The target was a PqqD family protein from Pseudomonadota.

Target sequence: MSFDRIRRAFADGRLTANPLDDGSGVVLDTAGERLLTMNATGMALVQAIEAGTTDEAALTEVLTSRFEVDQERALADLRQFVERLVEALN

Starting antibody Fv, with heavy (HC) and light (LC) chains each numbered sequentially: VH: QVQLVQSGAEVKKPGSSVKVSCKASGYSISDDDTHWVRQAPGQGLEWIGYIDARIGMIEYNQNFKDKATITADESTNTAYMELSSLRSEDTAFYFCARGHLSRGYWGQGTTVTVSS VL: DIQLTQSPSSLSASVGDRVTMSCKSSQSLYSSDKGKNLLAWYQQKPGKAPKLLIYWADKLQSGVPSRFSGSGSGTDFTLTISSLQPEDIATYYCHQSYSVQTFGGGTKLEIK

This is the structural model for those sequences.
């Protein structure tokens, strides 16, 4: 699953996350080629993956426990998020 | 039925800004990305960027990061692209499209003309 | 960034001809995560939005005539029109969504 690829990219410094005070933030490819801005929902997923959470069910629960979203919406958000970060690593 | 309807043609002076709208119907803009593509007269297609309204994720083509600002309003099911500091070379057709363009749904295009 | 090079830049052919055009990518477009080549072909007529013909390199979009087909993988891709029709006059673009999205420069198709 692509979650470990994303976690390694952050651990290896390929991607860097720069959170802002309001919970939003920026993910940067360190080569300067890609810049992704995102809201607090996206940054919560980044922080969970950096902390070692790489299971789809657990990451979905990060969203449902922190935000007012149901499981179906949270799962769709997660899958779209993963797709975008994998594309950033290509 | 899926449809993307863009705002009308704009004639602008250099140095001004313009905001193009893209209203979706038949689906929620929170369910798929909205992409923006430009085409200068007689030229090819350039990808500008996209927004995923669900997580507020936005990415810009690096050539447009200081030119374009992409936003979305879920309550009106409308995506927006604002172009700043307009120059004559920003004269082009601007299209919005659903998803990674592989879904085949495009707006009708908006002409932006930048003229003294 | 991934560069897509289309050839020829323009092409002239007669009704009924088999027409092929090439799109070459500076790097592989095969996604192991999706098991697909993330290459699409678009037809654009003057004053119109591009129309999707082929996605995932070889899948025909719904409503597109079967005379259109796509082939190739990795870095080399081909769009084929098996029997050219008058309404096929257009510019054809390839597009990749493997990484930062880019388009080829286009192949302008004219009919003699």
């Amino acid at each position: 699953m692509s979650f470990d690829r994303i976690r390694r990219a952050f651990a290896d410094g390929r991607l860097t996350a720069n959170p802002l005070d309001d919970g939003s933030g920026v993910v940067l490819d360190t080569a300067g080629e890609r810049l992704l801005t995102m809201n607090a929902t996206g940054m919560a997923l980044v922080q969970a993956i950096e902390a070692g959470t790489t299971d789809e069910a657990a990451l979905t629960e990060v969203l449902t426990s922190r935000f007012e979203v149901d499981q179906e919406r949270a799962l769709a958000d997660l899958r779209q998020f993963v797709e975008r970060l994998v594309e950033a690593l290509n | 039925q899926v449809q993307l309807v863009q705002s009308g043609a704009e004639v602008k002076k250099p140095g001004s800004s313009v905001k193009v709208s893209c209203k979706a119907s038949g689906y929620s803009i929170s369910d798929d990305d909205t992409h923006w593509v430009r085409q200068a007269p007689g030229q090819g297609l350039e990808w500008i960027g996209y927004i995923d309204a669900r997580i507020g994720m936005i990415e810009y083509n690096q050539n447009f990061k200081d030119k374009a600002t992409i936003t979305a309003d879920e309550s009106t099911n409308t995506a927006y692209m604002e172009l700043s500091s307009l120059r004559s070379e920003d004269t082009a057709f601007y299209f919005c499209a659903r998803g990674h363009l592989s879904r085949g749904y495009w707006g009708q295009g908006t002409t932006v003309t930048v003229s003294s | 960034d991934i560069q897509l090079t289309q050839s020829p830049s323009s092409l002239s052919a007669s009704v009924g001809d088999r027409v092929t055009m090439s799109c070459k990518s500076s790097q592989s477009l095969y996604s192991s995560d999706k098991g697909k080549n993330l290459l699409a072909w678009y037809q654009q007529k003057p004053g119109k939005a591009p129309k999707l013909l082929i996605y995932w390199a070889d899948k025909l979009q719904s409503g597109v005539p079967s005379r259109f087909s796509g082939s190739g993988s990795g870095t080399d891709f081909t769009l084929t029109i098996s029997s050219l029709q008058p309404e096929d006059i257009a510019t054809y673009y390839c597009h990749q969504s493997y990484s930062v999205q880019t388009f080829g420069g286009g192949t302008k198709l004219e009919i003699k």

All structures and outcomes here were computed, and none has been tested by experiment.

## Design 1

HC p.Ile55Tyr / LC p.Val100Glu was compared with the starting design, the first reference. In CDR-H2, Ile55 had hydrogen-bonded through its backbone to target Asn39 and rested against Thr41 and Phe81. In CDR-L3, Val100 had leaned on target Arg34.

The design ranked about level, and neither mutation was kept. Tyr55 retained the old contacts and reached target Gly42, Leu45 and Asp77, while Glu100 formed a salt bridge with Arg34. HC Glu59, however, came near the like-charged target Glu87, so gains and costs may have cancelled.

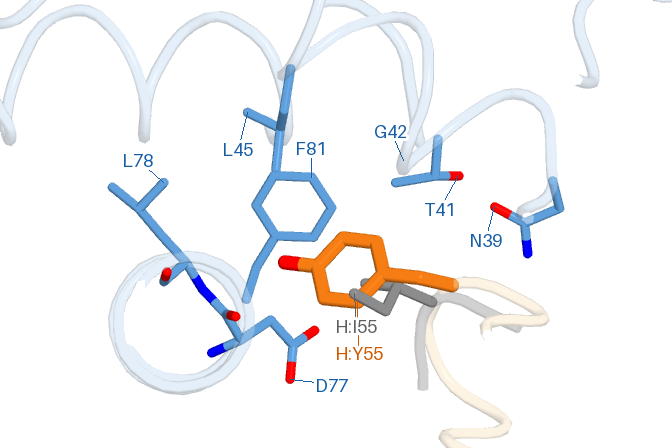
HC p.Ile55Tyr near target Asn39, Asp77 and Phe81, with the old side chain gray, the new one orange and target residues blue. Here and below, any dashes link polar atoms that lie close in one sampled model; the text goes by what most predictions agree on, which may be fewer bonds.

## Design 2

The next mutations were HC p.Arg54Asn / LC p.Lys34Arg. Arg54 of CDR-H2 had lain against target Arg73 and paired with Asp77, and Lys34 of CDR-L1 had paired with target Glu83.

Together they ranked worse. Arg34 on the LC preserved the Glu83 salt bridge, whereas Asn54 offered hydrogen bonds to target Asn39, Arg73 and Asp77. Losing the charge pair with Asp77 was a plausible cost, though the mutations were not tested separately.

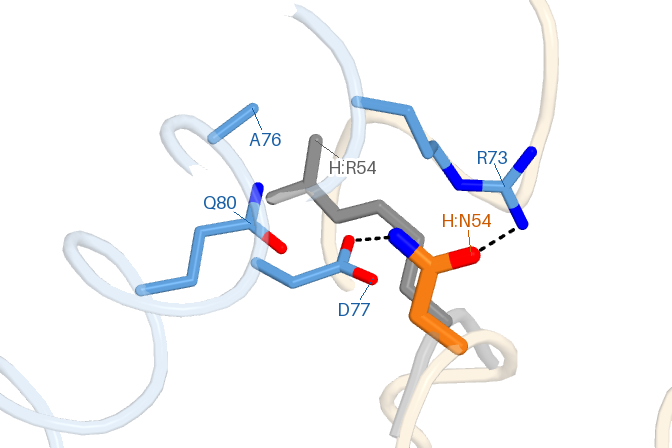
HC p.Arg54Asn beside target Arg73, Asp77 and Gln80.

## Design 3

LC p.Ser99Glu replaced a CDR-L3 serine that had hydrogen-bonded to target Arg34 and touched Asn90.

It ranked far worse, and the complex could not be placed reliably enough to read its contacts. Glutamate might have complemented Arg34, but it may have been too long for the space or too close to the acidic target Glu87.

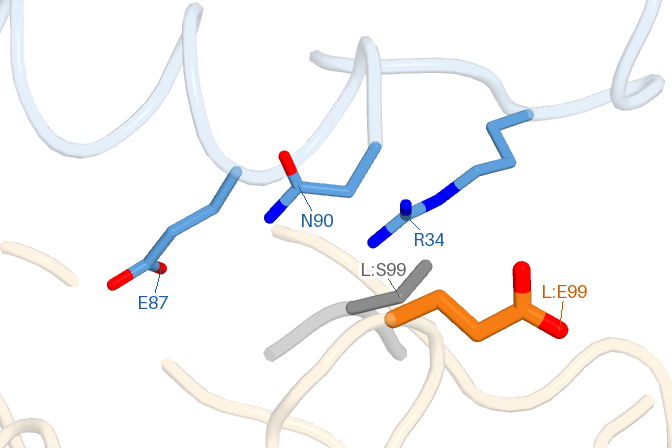
LC p.Ser99Glu with target Arg34, Glu87 and Asn90.

## Design 4

LC p.Val100Asp put a short acid in place of the valine resting on target Arg34.

The result ranked worse than the reference. Asp100 only grazed the arginine. It apparently gave up valine's packing without the reach that had let glutamate form a salt bridge in design 1.

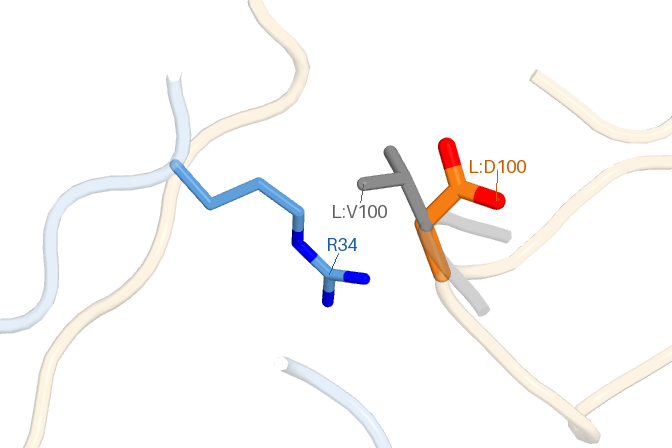
LC p.Val100Asp next to target Arg34.

## Design 5

HC p.Gly56Pro altered a CDR-H2 glycine that had only brushed target Thr37, Met38 and Asn39.

This design ranked worse. Pro56 packed against Asn39, but the main-chain hydrogen bond between HC Ile55 and Asn39 disappeared, as did the bond from LC Ser99 to target Arg34. Proline restricts the backbone and lacks an amide hydrogen, so it probably suited this loop less well than glycine.

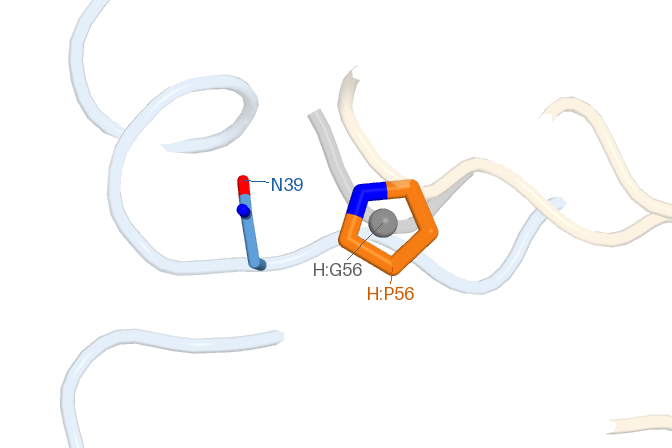
HC p.Gly56Pro next to target Asn39.

## Design 6

LC p.Asp33Asn removed the charge from a CDR-L1 residue that had formed a salt bridge with target Arg5.

It ranked better and became the reference. Asn33 hydrogen-bonded to Arg5 and touched target Asn90. Elsewhere, HC Asp52 and Arg54 gained hydrogen bonds to target Gln80, and LC Ser31 gained one to Asn90, while the LC Lys34 salt bridge to Glu83 and the HC Ile55 main-chain pairing with Asn39 were lost. The benefit may have come from this wider resettling more than from the amide itself.

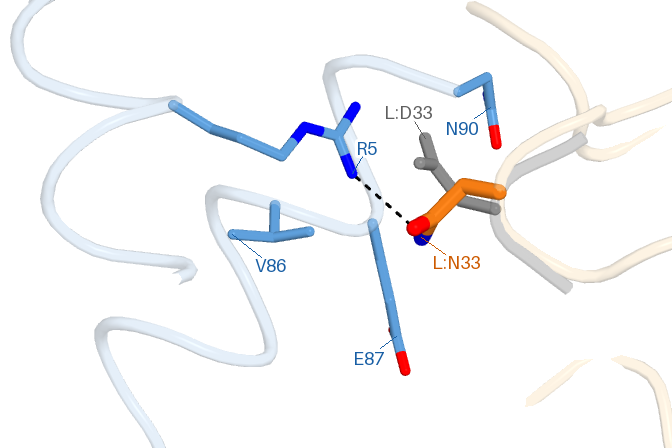
LC p.Asp33Asn near target Arg5 and Asn90, with the old binder laid onto the new pose.

## Design 7

LC p.Tyr98Phe took the hydroxyl off a CDR-L3 tyrosine that had packed against target Asn90 and bonded to it through the backbone.

The ranking was essentially unchanged, and tyrosine stayed. Phe98 made the same contacts, suggesting that the hydroxyl contributed little.

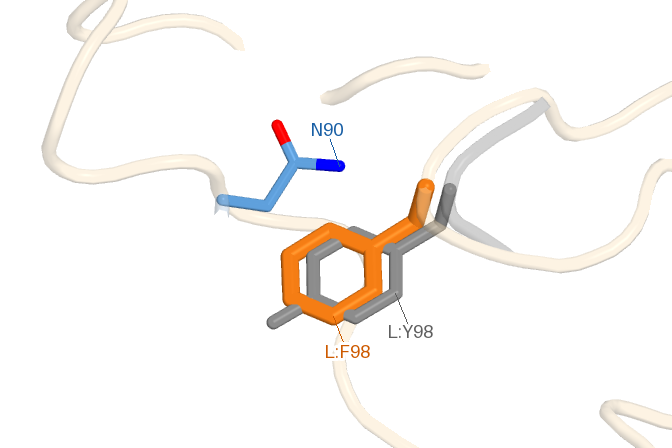
LC p.Tyr98Phe beside target Asn90.

## Design 8

HC p.Ile58Leu / LC p.Leu38Arg changed CDR-H2 and CDR-L1. Ile58 had paired main chain to main chain with Thr37 on a target strand, and Leu38 had scarcely reached target Asn90.

The pair ranked worse. Leu58 kept the backbone bond and added packing on Thr37, while Arg38 made only glancing contact with target Glu87. Isoleucine's branching near the backbone favors an extended chain and may have supported the pairing better, but the arginine could equally have been responsible.

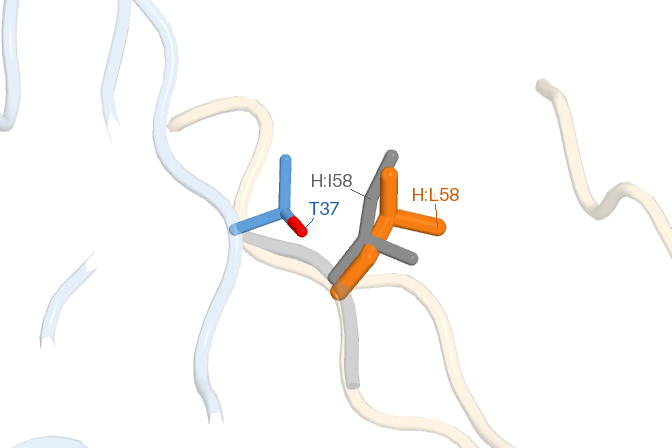
HC p.Ile58Leu beside target Thr37.

## Design 9

In HC p.Asp33Leu / HC p.Leu101Lys, the CDR-H1 aspartate had formed a salt bridge with Arg84 on a target helix. The CDR-H3 leucine had made no lasting target contact.

This combination ranked better, and both mutations entered the reference. Leu33 packed against Arg84, while Lys101 also stayed clear of the target. HC Tyr60 gained a main-chain hydrogen bond with target Leu35, and HC Ile55 and Glu59 gained packing on target Gln80 and Arg34, respectively. Arginine's long side chain can accept a nonpolar neighbor, and the extended strand pairing probably helped, but neither mutation could be credited alone.

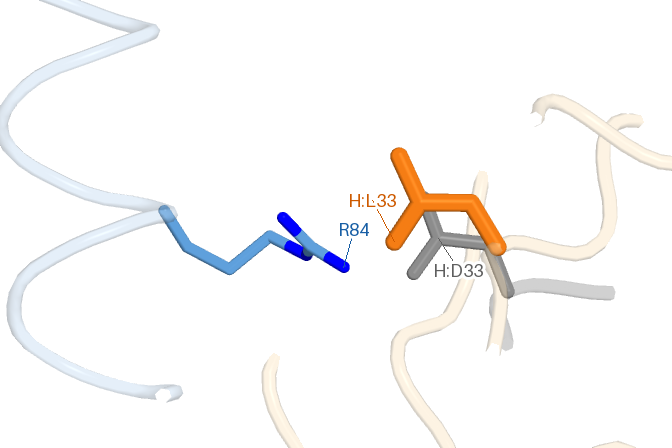
HC p.Asp33Leu against target Arg84.

## Design 10

HC p.Leu33Tyr / LC p.Asn33Asp revisited position 33 of each chain. The leucine had rested on target Arg84, and the asparagine had bonded to target Arg5 and touched Asn90.

The design ranked worse than design 9. Tyr33 still packed on Arg84 and added a hydrogen bond to target Glu87, and LC Asp33 restored the Arg5 salt bridge. However, HC Tyr60 lost its contacts with target Leu35 and Thr37. The larger ring may have shifted the HC away from the strand, although this pair could not establish that.

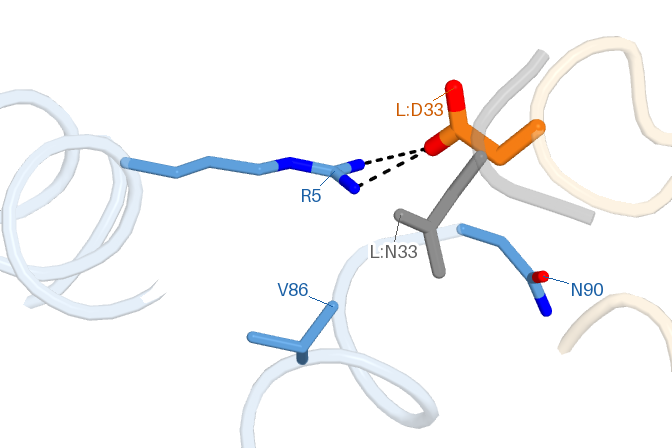
LC p.Asn33Asp with target Arg5, Val86 and Asn90.

## Design 11

HC p.Gly56Gln / HC p.Met57Arg changed adjacent CDR-H2 residues. Gly56 had lightly touched target residues 37 to 39, while Met57 had nestled among target Leu36, Met38, Phe81, Arg84 and Leu85.

A far worse ranking followed, with no dependable binding pose. Arginine would bring a positive charge into a mostly hydrophobic pocket beside Arg84, and glutamine would add bulk where glycine had needed little room. Either could have caused the drop.

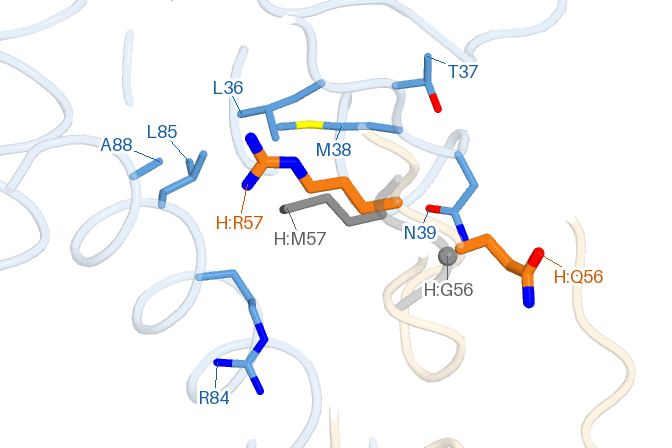
HC p.Gly56Gln / HC p.Met57Arg laid onto the earlier pose, near target Leu36, Met38, Asn39, Arg84 and Leu85.

## Design 12

HC p.Ile58Tyr placed an aromatic ring on the residue whose backbone had paired with target Thr37.

It ranked worse. Tyr58 kept that bond and packed on Thr37, but HC Tyr60 lost its hold on target Leu35 and Thr37, and HC Met57 lost contact with Leu85. As with leucine in design 8, extra contact with Thr37 brought no overall gain. Here the ring seemed to unsettle its neighbors along the strand.

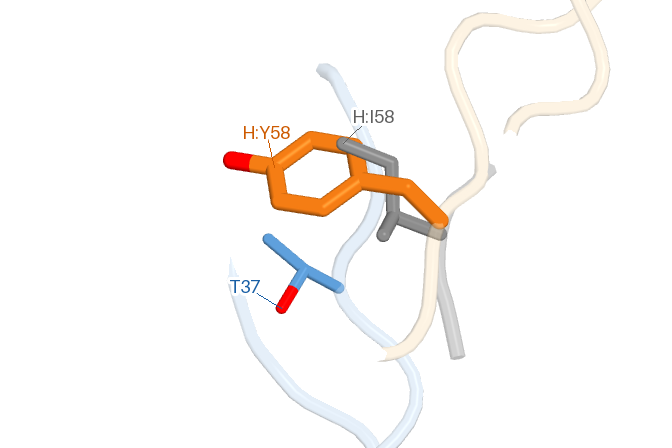
HC p.Ile58Tyr beside target Thr37.

## Design 13

HC p.Met57Phe / HC p.His100Asp came next. Met57 had occupied the pocket of target Leu36, Met38, Phe81, Arg84 and Leu85, while His100 of CDR-H3 had no persistent target contact in the reference.

The design ranked better and replaced design 9 as the reference. Phe57 touched the same pocket residues, and Asp100 formed a salt bridge with Arg84 despite the nearby negative charge of target Glu87. HC Gly56 also gained a main-chain bond with target Asn39. A rigid ring may have filled the pocket better, and the acid supplied a charge partner for Arg84, but their shares remained unknown.

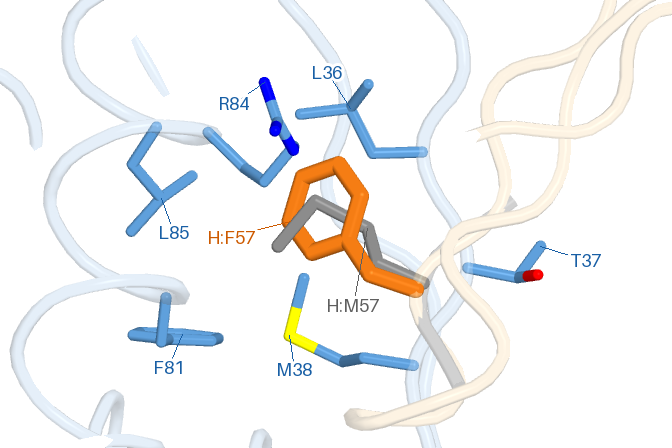
HC p.Met57Phe among target Leu36, Met38, Phe81, Arg84 and Leu85.

## Design 14

HC p.Ser102Ala changed a CDR-H3 serine that had made no steady contact with the target.

It ranked about the same and was not adopted. Alanine likewise stayed out of contact, consistent with a position of little importance to the interface.

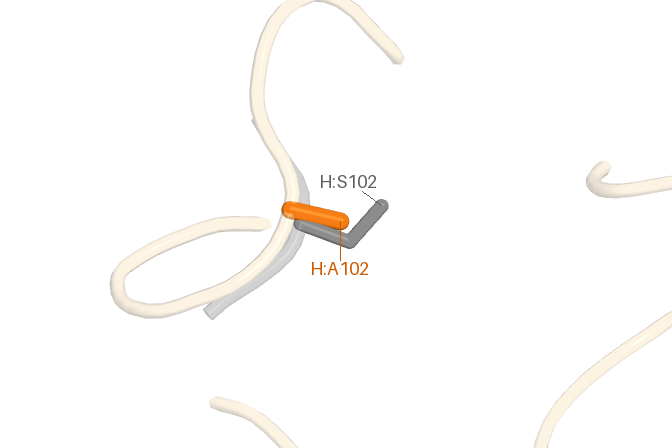
HC p.Ser102Ala, with no target residue close enough to be drawn.

## Design 15

LC p.Val100Ile added one carbon to the side chain resting on target Arg34.

The ranking was far worse. Ile100 still packed on Arg34, yet the main-chain bonds from HC Gly56 to target Asn39 and from HC Tyr60 to target Leu35 both vanished. The extra branched bulk may have shifted the docking, but the local contacts did not explain so large a fall, especially as a longer glutamate had been accommodated in design 1.

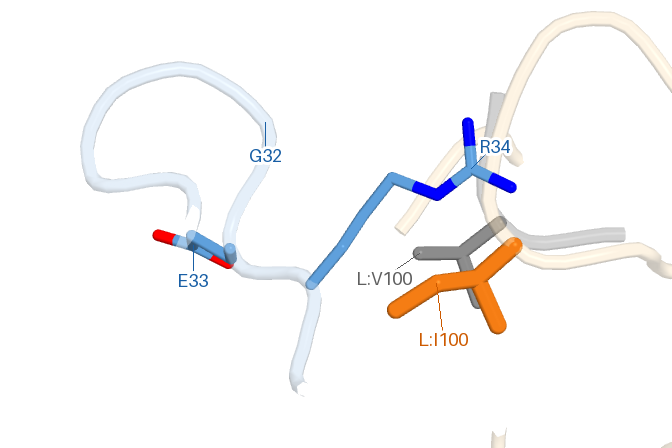
LC p.Val100Ile near target Gly32, Glu33 and Arg34.

## Design 16

LC p.Asn33Asp was now tried alone. In the reference, the asparagine had only skimmed target Arg5, Val86 and Asn90.

This ranked better and became the reference. Asp33 regained the Arg5 salt bridge, and LC Ser99 added a hydrogen bond to the backbone of target Asn90. The reversal of design 6 suggested that the preference depended on the rest of the interface: once asparagine had lost its hydrogen bond, a charge pair offered more. It also cast suspicion on HC Tyr33 in design 10, although the background differed.

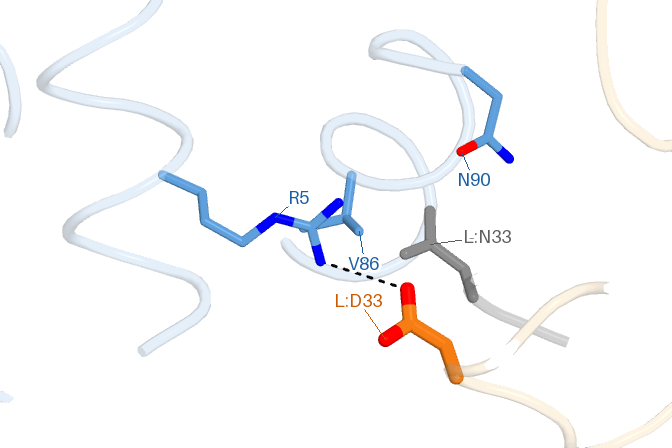
LC p.Asn33Asp alongside target Arg5, Val86 and Asn90.

## Design 17

LC p.Leu39Phe enlarged a CDR-L1 residue that had no stable target contact.

The design tied roughly with the reference, which was retained. Phe39 did not engage the target either, and new packing between HC Asp52 and target Gln80 made no evident difference.

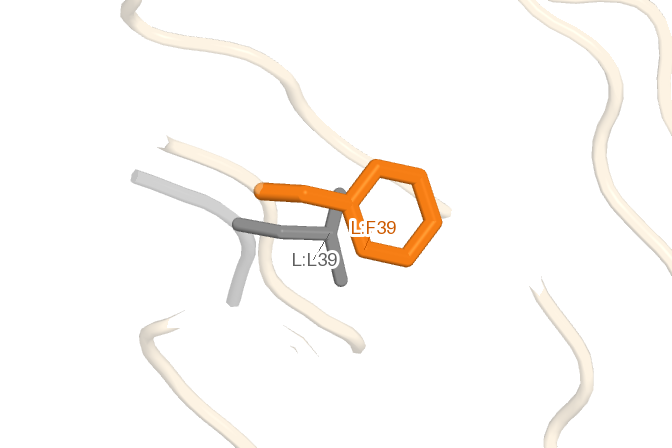
LC p.Leu39Phe, with no target residue near enough to be shown.

## What the predictions favored

Design 16 was the best overall and ranked far better than the start, with a confidently predicted interface. It carried HC p.Asp33Leu / HC p.Met57Phe / HC p.His100Asp / HC p.Leu101Lys, and its LC had returned to the starting sequence.

Final design: VH: QVQLVQSGAEVKKPGSSVKVSCKASGYSISDDLTHWVRQAPGQGLEWIGYIDARIGFIEYNQNFKDKATITADESTNTAYMELSSLRSEDTAFYFCARGDKSRGYWGQGTTVTVSS VL: DIQLTQSPSSLSASVGDRVTMSCKSSQSLYSSDKGKNLLAWYQQKPGKAPKLLIYWADKLQSGVPSRFSGSGSGTDFTLTISSLQPEDIATYYCHQSYSVQTFGGGTKLEIK

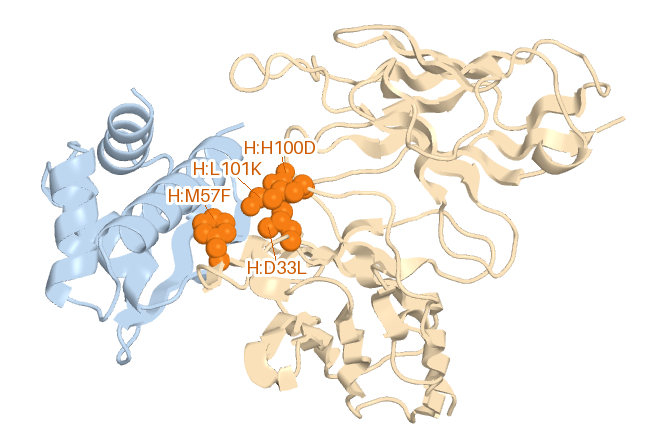
The final complex, with the target pale blue, the binder pale orange and side chains that differ from the start as orange spheres.

The predictions favored a binder whose backbone ran along the target strand, with HC Gly56, Ile58 and Tyr60 pairing with target Asn39, Thr37 and Leu35. Beside the strand, the pocket of target Leu36, Met38, Phe81 and Leu85 suited a large hydrophobic side chain at HC 57, phenylalanine in the best design. Target Arg84 took both nonpolar packing, from HC Leu33 and Tyr50, and negative charge, from HC Asp52 and Asp100.

Around this core, the favored design matched charges: HC Arg54 with target Asp77, HC Glu59 with target Arg34, LC Lys34 with target Glu87 and, depending on context, LC Asp33 with target Arg5. In CDR-L3, the predictions preferred a small serine at 99 and valine at 100 near target Arg34, and accepted either tyrosine or phenylalanine at 98 against target Asn90.

They disfavored glutamate at LC 99, aspartate or isoleucine at LC 100, proline at HC 56 and tyrosine at HC 58. Positive charge in the HC 57 pocket and a bulky ring at HC 33 were also suspect, though tested only alongside other mutations. New side-chain contacts generally did not pay when they came at the expense of backbone pairing with the target strand.